# Antibody Fv designs against a protochlorophyllide reductase subunit B-like domain

The starting design was an antibody Fv modelled against a light-independent protochlorophyllide reductase subunit B-like C-terminal domain-containing protein from Pseudomonadota. All structures and binding effects here were computed, and only experiments could confirm them.

Target: MPEKQLETAGAEAGDTATLDAPTDAPTWTPDAEQELKKIPFFVRGKVKRNTERFAQARGDREITVETLYDAKAHYSA

Starting design: VH: DVQLQESGPGLVKPSQSLSLTCTVTGYLFFFNGASNWIRQFPGNKLEWMGYIALFEPPSYNPSLKSRISITRDTSKNQFFLQLNSVTTEDTATYYCAIFNDYNDYWGQGTLVTVSA VL: DIVLTQSPTIMSVSPGEKVTLTCSASSSVSSKYLYWYQQKPGSSPKVWIYSASKLASGVPARFSGSGSGTSYSLTISSMEAEDAASYFCLQLGSDTFTFGGGTKLELK

The two are predicted to dock like this:
């Protein structure tokens, strides 16, 4: 059976202009995911969103345990 | 076995600050939970005041946010409440509590009376 | 902010009667984040039902919880003397937590 293939929808603009960036949600390392599970489930969503926002603002592609604690310090200041 | 105990002055004068300490004992890593202050007024109404948790700044009841501070000291297994500019309406029994996923741990409560 | 309304404020029931306590929310609350607490005089509150319908450890099987959206209930199938207490609902919001005003359940 033929494989399902990815459809590309071309959106072309002048090449010297801006390009739309791909969706770049940072990835969580297994250790960071495990660290996040130390807090109750009803707190995790807010912490996750804040940490991802912090990481994206720094240009981080990966959220480590260090990233999680850096974000904590940033939002507590 | 986890235990919480509130401590601090039982009598505070109007316009002063109310300061309480919650001391946690046991083998639980209590900072992993949401560490709350909750008060109960005469007439039994409960009011959630705020919490502090491991990875975020304190969250506060909007009605109190201009005059409340919750902090912690991990080396002493303690967390703290400060409520500024108190009035007689702040007279209540104050509880500390740690909320985990499906477990809550509460102190016994301490009455704080705000009176001239 | 979400307001939780519990009615009536005081309810008196005879032993063996079915009891239904209600908690109404001003806007929809996910049942996962709706808890019930029991408090007896002189004691701190205790979680009684979590996530709308799951009994906390040690809670007698005569208790049950139900509901969704804006309407939640705690039910006692047959009132016992030890069930006389105040009952509070709580919602665990993303930023803030909110208690209901409570219902004092008395034995008639």
């Amino acid at each position: 059976m033929p494989e399902k293939q990815l459809e590309t929808a071309g959106a072309e603009a002048g090449d010297t202009a801006t390009l739309d960036a791909p969706t770049d949600a940072p990835t969580w390392t297994p250790d960071a995911e495990q660290e996040l599970k130390k807090i109750p489930f009803f707190v995790r969503g807010k912490v996750k969103r804040n940490t991802e926002r912090f990481a994206q603002a720094r240009g981080d592609r990966e959220i480590t345990v260090e990233t999680l604690y850096d974000a904590k310090a940033h939002y507590s200041a | 076995d986890v235990q919480l105990q509130e401590s601090g002055p039982g009598l505070v004068k109007p316009s002063q600050s109310l300061s309480l300490t919650c001391t946690v004992t046991g083998y639980l890593f209590f900072f992993n939970g949401a560490s709350n202050w909750i008060r109960q007024f005469p007439g039994n109404k409960l009011e959630w005041m705020g919490y502090i948790a491991l990875f975020e700044p304190p969250s506060y009841n909007p009605s109190l946010k201009s005059r409340i501070s919750i902090t912690r000291d991990t080396s002493k297994n303690q967390f703290f409440l400060q409520l500024n500019s108190v009035t007689t309406e702040d007279t209540a029994t104050y509880y500390c509590a740690i909320f985990n996923d499906y477990n809550d741990y509460w102190g016994q409560g301490t009455l704080v009376t705000v009176s001239a | 902010d979400i307001v939780l309304t519990q009615s009536p404020t005081i309810m008196s029931v005879s032993p063996g009667e079915k009891v239904t306590l209600t908690c109404s929310a001003s806007s929809s609350v996910s049942s996962k984040y709706l808890y019930w607490y029991q408090q007896k005089p002189g004691s701190s509150p205790k979680v009684w039902i979590y996530s709308a319908s799951k009994l906390a450890s040690g809670v007698p099987a005569r208790f049950s919880g139900s509901g969704s959206g804006t309407s939640y209930s705690l039910t006692i199938s047959s009132m016992e003397a030890e069930d006389a207490a105040s009952y509070f609902c709580l919602q665990l919001g993303s930023d803030t937590f909110t208690f209901g005003g409570g219902t004092k359940l008395e034995l008639k």

Numbering is sequential along each chain rather than following an antibody scheme. Binder residues are marked VH or VL, and unmarked residues belong to the target.

The Fv sat over a hydrophobic target loop running from Ile39 to Val43. CDR-H3, CDR-L1 and CDR-L3 gathered around Phe41 and Phe42, while CDR-H2 reached the neighboring helices at Val47, Leu68 and Tyr75. Salt bridges joined VH Glu56 to Lys46 and VH Asp101 to Arg44. Each mutant was built from, and compared with, the current lead, meaning the best design up to that point.

## VH Ala34Val/VH Phe99Met/VL Thr96Gln

VH Ala34 in CDR-H1 only grazed Pro40 and Phe42, VH Phe99 in CDR-H3 packed against Phe42, and VL Thr96 in CDR-L3 had no stable contact. The mutant was predicted to bind better and became the current lead.

VH Val34 rested against Pro40, Phe42 and Val43, whereas VH Met99 touched the loop lightly and VL Gln96 stayed clear. Valine's extra methyl groups plausibly filled space beside the greasy loop, although no change was tested alone.

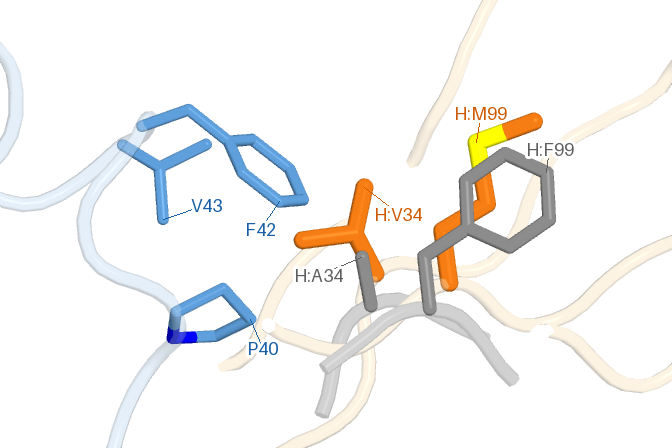
VH Ala34Val and VH Phe99Met are shown with Pro40, Phe42 and Val43, with old side chains in gray, new ones in orange and target residues in blue. The close-ups each come from a single predicted structure, whose polar contacts are dashed; the discussion ignores those that don't recur across predictions.

## VH Asn32Lys/VH Val34Asp

In CDR-H1, VH Asn32 lay against Lys38, and VH Val34 against Pro40, Phe42 and Val43. This pair was predicted to bind far worse and was dropped.

No reliable binding arrangement emerged. Burying a carboxylate against hydrophobic residues would be costly, and a lysine beside Lys38 could add repulsion.

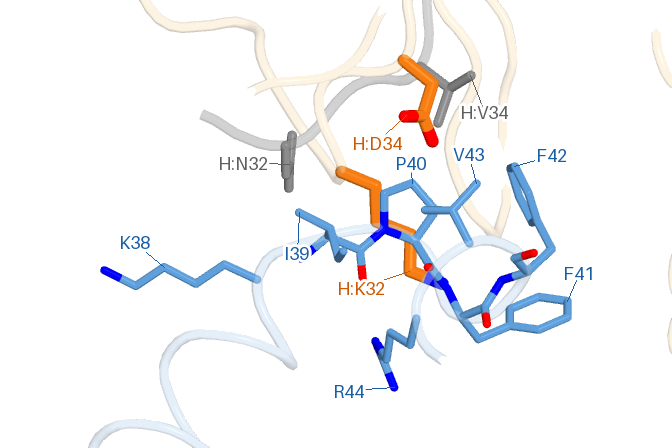
VH Val34Asp and VH Asn32Lys are laid onto the current lead's pose beside Lys38 through Arg44.

## VH Asn32Ile/VH Pro57Asp

VH Asn32 contacted Lys38, while VH Pro57 in CDR-H2 leaned on Tyr75. Replacing both was computed to be unfavorable, so the current lead stayed.

The mutant's placement was too uncertain to read contacts from. Aspartate may have suited the aromatic neighbor poorly, but the loss of the polar VH Asn32 could equally have been responsible.

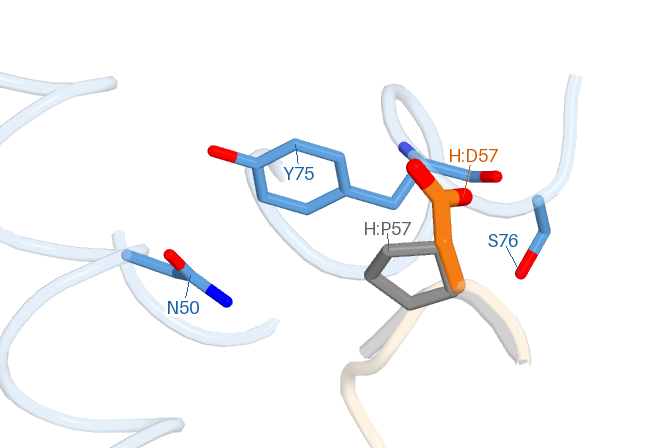
VH Pro57Asp is overlaid on the current lead's pose near Asn50, Tyr75 and Ser76.

## VH Leu54Asn/VL Gly93Thr/VL Asp95Ser

VH Leu54 in CDR-H2 packed against Ile39 and Lys72. In CDR-L3, VL Gly93 brushed Phe42 and VL Asp95 formed a salt bridge with Lys46. Together the changes were expected to hurt binding, and they were set aside.

VH Asn54 kept Lys72 but lost Ile39, VL Thr93 had no steady partner, and VL Ser95 only skimmed Phe42, Val43 and Lys46. Losing hydrophobic contact and a charge pair probably outweighed a new contact between VL Tyr35 and Phe41.

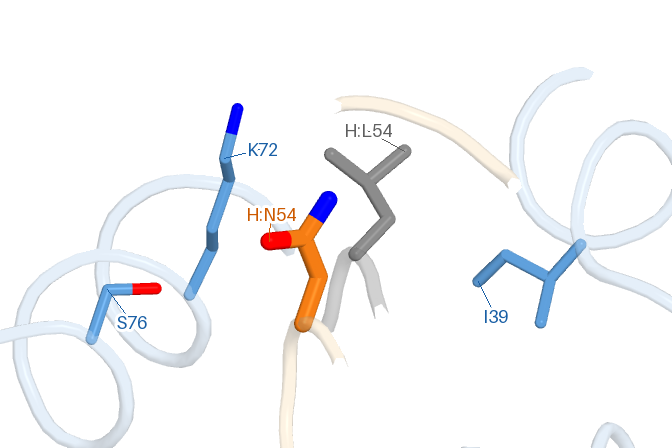
VH Leu54Asn is shown with Ile39, Lys72 and Ser76.

## VH Glu56Leu/VH Asn100Leu

VH Glu56 in CDR-H2 lay against Lys46 and Val47 and paired with the lysine's charge. VH Asn100 in CDR-H3 made glancing contact with Pro40 and Phe42. The two leucines were predicted to boost binding, and both were carried forward.

VH Leu56 gave up the salt bridge but packed against Val43 as well as Lys46 and Val47. The valines and the lysine's hydrocarbon stem offer a largely nonpolar surface, which may suit leucine better than glutamate. VH Leu100 remained peripheral, though a contribution from it could not be excluded.

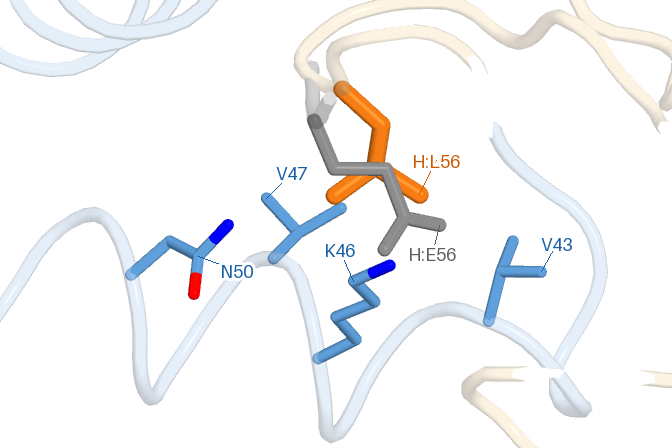
VH Glu56Leu is shown with Val43, Lys46, Val47 and Asn50.

## VH Phe55Leu

VH Phe55 in CDR-H2 reached Ile39, Val47, Leu68, Tyr69 and Lys72. Leucine left predicted binding about the same and was not adopted.

VH Leu55 contacted Val47, Ala71 and Lys72, and VL Tyr35 met Phe41 elsewhere. This site apparently accepted a smaller hydrophobic side chain without an aromatic ring.

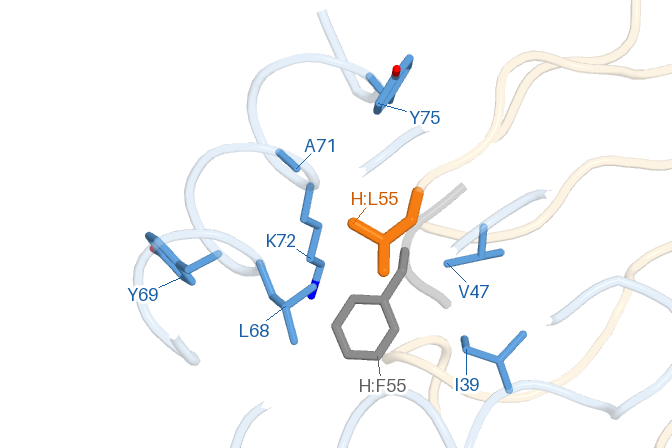
VH Phe55Leu is shown with nearby residues including Ile39, Val47, Leu68, Ala71 and Lys72.

## VH Leu56Lys/VH Asp101Glu/VL Tyr33Thr

VH Leu56 covered Val43, Lys46 and Val47. VH Asp101 in CDR-H3 lay against Pro40 and Phe41, hydrogen-bonded to the Phe41 backbone and paired with Arg44. VL Tyr33 in CDR-L1 packed against Phe41 and Phe42. The combination was computed to be highly unfavorable and was discarded.

VH Glu101 preserved the aspartate's interactions, but VH Lys56 retained only the like-charged Lys46. VL Thr33 scarcely reached Phe41, and VH Tyr102 lost its contact with that ring. Repulsion and reduced hydrophobic cover were the likeliest causes.

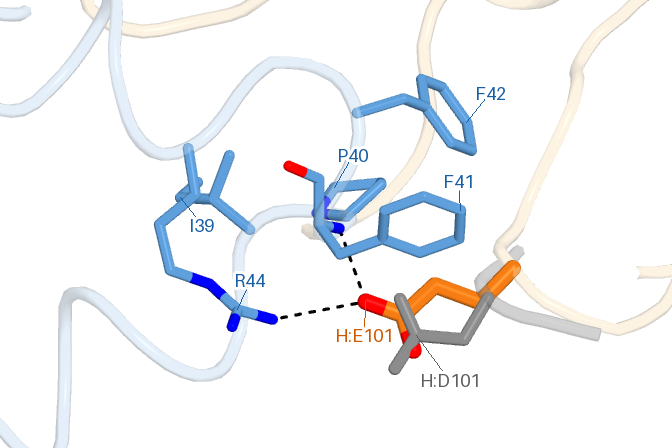
VH Asp101Glu is shown with Ile39, Pro40, Phe41, Phe42 and Arg44.

## VH Pro57Ile

VH Pro57 rested on Tyr75. With isoleucine there, the mutant was predicted to bind better and took over as the current lead.

VH Ile57 itself hardly touched Tyr75. The gains lay elsewhere: backbone hydrogen bonds linked VH Phe55 with Asn50 and Ser76, and VL Tyr35 packed against Phe41. Removing proline's constraint may have let CDR-H2 settle differently. The earlier mutant with aspartate here fared worse, so removing proline was no guarantee, though that mutant also changed VH Asn32.

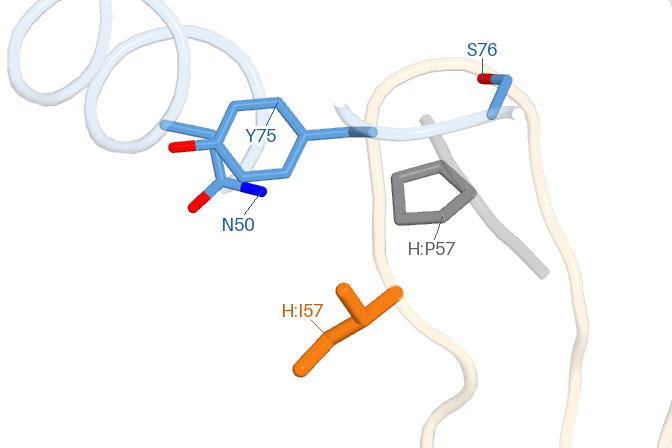
VH Pro57Ile is shown with Asn50, Tyr75 and Ser76.

## VH Phe30Ser/VL Lys32Ala

VH Phe30 in CDR-H1 had no consistent target contact, and VL Lys32 in CDR-L1 by now only grazed Phe41. The pair was computed to be roughly neutral and was not kept.

The smaller replacements were just as peripheral, which probably explained the tolerance. Lys46 exchanged a hydrogen bond with VH Tyr51 for one with VH Ser59.

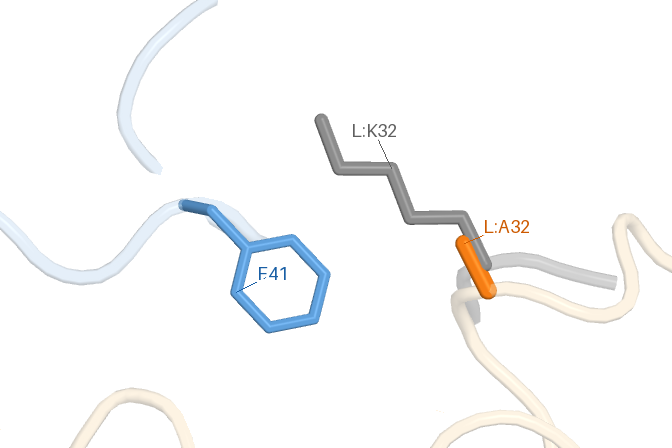
VL Lys32Ala is shown with Phe41.

## VH Leu54Tyr/VH Asp101Tyr/VL Tyr33Gly

VH Leu54 touched Lys72, VH Asp101 held Pro40 and Phe41 with a hydrogen bond to the latter's backbone, and VL Tyr33 covered Phe41 and Phe42. These changes were predicted to diminish binding sharply, leaving the current lead in place.

The complex could not be modelled with confidence. Glycine removed a ring that had covered both phenylalanines, and either new tyrosine may have crowded the interface.

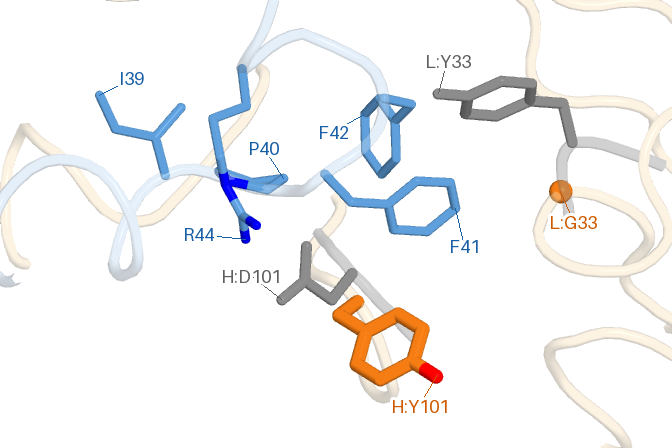
VH Asp101Tyr and VL Tyr33Gly are shown with Ile39 through Phe42 and Arg44.

## VH Asn32Asp/VH Gly33Gln/VH Asp101Asn

VH Asn32 lay against Lys38, its CDR-H1 neighbor VH Gly33 skimmed Pro40, and VH Asp101 engaged Pro40 and Phe41. The mutant was predicted to bind much worse and went no further.

VH Asn101 kept the packing and backbone hydrogen bond. VH Asp32 left Lys38 for faint contact with Ile39 and Pro40, and VH Gln33 found no partner. VH Phe31 gained Glu35, Lys38 and Tyr69, while VH Tyr51 lost its bond to Lys46. A rearranged CDR-H1 may have been to blame, as may the lost negative charge near Arg44.

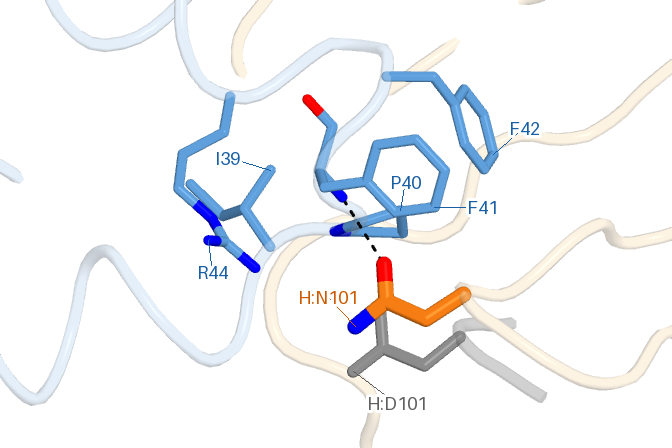
VH Asp101Asn is shown with Ile39 through Phe42 and Arg44.

## VH Leu54Val

VH Leu54 packed against Lys72. Shortening it to valine was expected neither to help nor to hurt, and leucine was retained.

VH Val54 made the same contact, suggesting that a smaller aliphatic group was enough here.

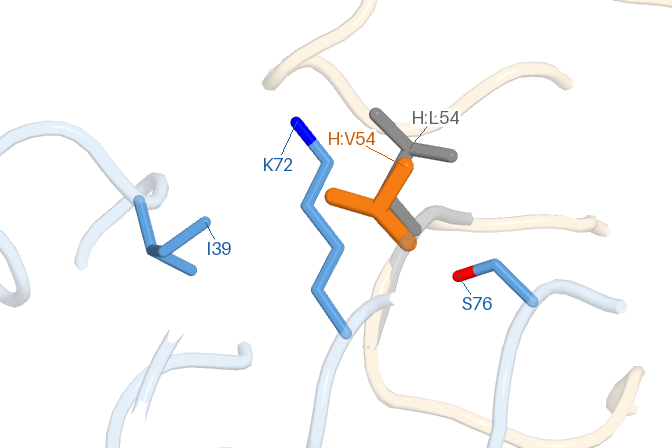
VH Leu54Val is shown with Ile39, Lys72 and Ser76.

## VH Asn103Val

VH Asn103 in CDR-H3 had no lasting contact with the target. Predicted binding was essentially unchanged by valine, so the current lead stood.

VH Val103 also stayed away from the target, presumably leaving its added hydrophobicity nothing to act on.

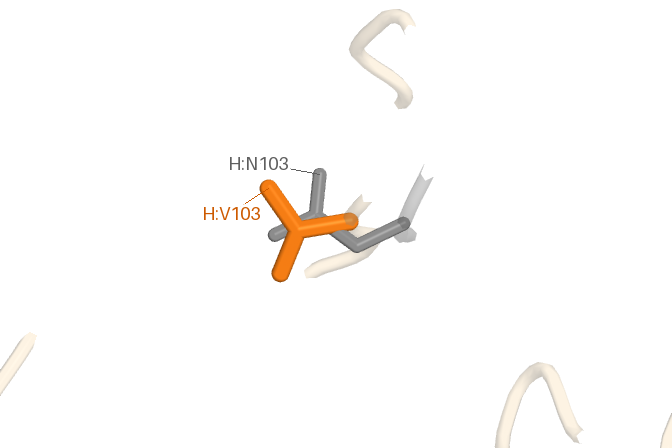
VH Asn103Val is shown with no target residue close enough to draw.

## VH Asn32Glu/VH Asp101Phe/VL Lys32Trp

VH Asn32 contacted Lys38, VH Asp101 packed against Pro40 and Phe41 and bonded to the loop backbone, and VL Lys32 brushed Phe41. This set was expected to hurt binding severely and was rejected.

No dependable pose was found. A phenylalanine side chain cannot replace aspartate's hydrogen bonding, and the added bulk may have crowded Phe41, but the individual effects were unresolved.

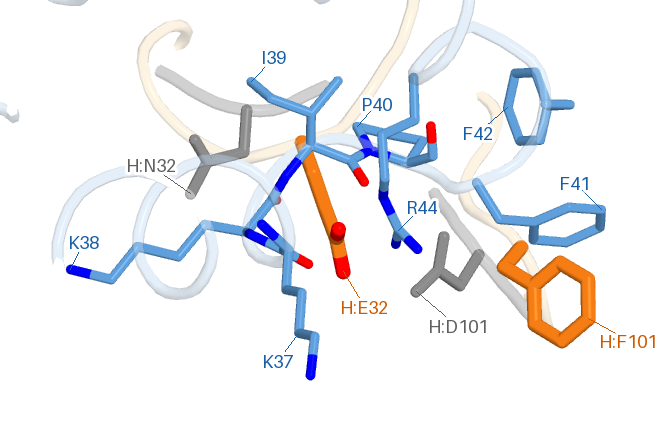
VH Asp101Phe and VH Asn32Glu are laid onto the current lead's pose beside Lys37 through Phe42 and Arg44.

## VH Tyr51Ala/VH Leu56Gly

In CDR-H2, VH Tyr51 packed against Val43 and hydrogen-bonded to Lys46, while VH Leu56 spanned Val43, Lys46 and Val47. The double change was computed to be strongly unfavorable and was abandoned.

The mutant had no convincing placement on the target. Both truncations removed side chains from the same patch, probably leaving Val43 and its neighbors poorly covered.

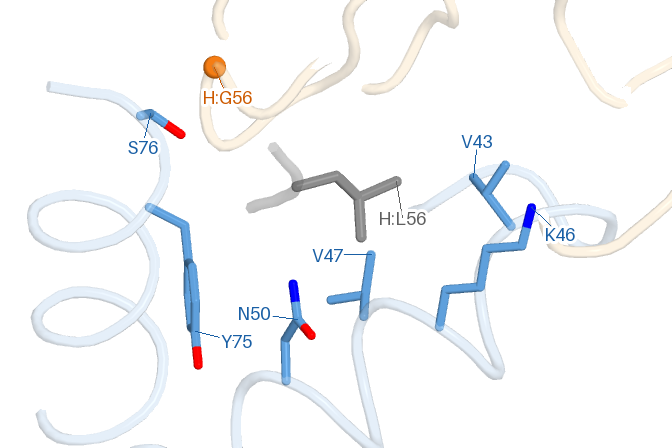
VH Leu56Gly is overlaid on the current lead's pose near Val43, Lys46, Val47 and Asn50.

## VL Phe97Ile

VL Phe97 in CDR-L3 packed against Phe42. The isoleucine mutant was predicted to bind about as well and did not replace the current lead.

VL Ile97 only just reached Phe42. New packing of VL Leu92 against Phe41 and VL Ser94 against Lys46 may have compensated.

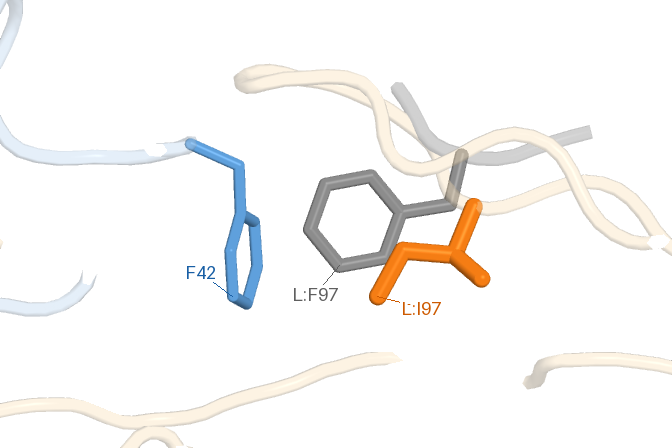
VL Phe97Ile is shown with Phe42.

## VL Phe97Tyr

Here the VL Phe97 ring, which lay against Phe42, gained a hydroxyl group. The change was computed to be about neutral and was not taken up.

VL Tyr97 touched Phe42 and Val43 only lightly. Together with the isoleucine result, this suggested that close packing at this position was dispensable.

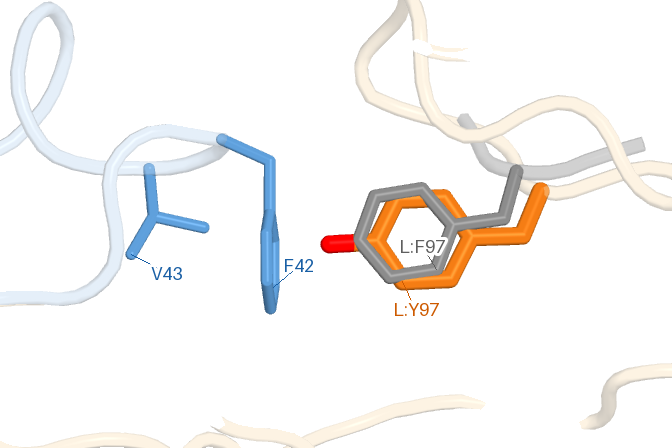
VL Phe97Tyr is shown with Phe42 and Val43.

## The final design

The best design overall carried VH Ala34Val/Glu56Leu/Pro57Ile/Phe99Met/Asn100Leu and VL Thr96Gln. It was predicted to bind far better than the start, with moderate confidence in the modelled interface.

Final design: VH: DVQLQESGPGLVKPSQSLSLTCTVTGYLFFFNGVSNWIRQFPGNKLEWMGYIALFLIPSYNPSLKSRISITRDTSKNQFFLQLNSVTTEDTATYYCAIMLDYNDYWGQGTLVTVSA VL: DIVLTQSPTIMSVSPGEKVTLTCSASSSVSSKYLYWYQQKPGSSPKVWIYSASKLASGVPARFSGSGSGTSYSLTISSMEAEDAASYFCLQLGSDQFTFGGGTKLELK

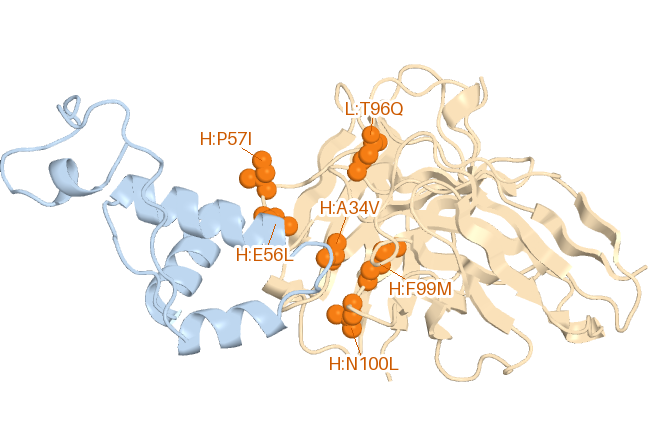
The whole final complex is shown with the target in pale blue, the binder in pale orange and side chains that differ from the start as orange spheres.

## What the target wants from a binder

The predictions favored hydrophobic cover over the Ile39 to Val43 loop and the adjoining helix. VH Val34, VH Met99, VH Tyr102, VL Tyr33, VL Tyr35 and VL Leu92 surrounded the loop's proline and phenylalanines. VH Tyr51 and VH Leu56 covered Val43, with the tyrosine also hydrogen-bonding to Lys46. VH Phe55 reached Ile39, Val47, Leu68 and Lys72, and leucine served about equally there. Isoleucine in place of VH Pro57 was the only improvement traced to a single change.

The predictions also favored keeping the small polar VH Asn32 beside Lys38 and VH Asp101 at the Phe41 backbone. Every mutant altering either fared worse, though always with other changes present. With the same caveat, they argued against charge at VH 34, lysine or glycine at VH 56, and shrinking VH Tyr51 or VL Tyr33. The substitutions tried at VH 30, VH 103, VL 32 (alanine) and VL 97, like valine at VH 54, were tolerated without a predicted gain.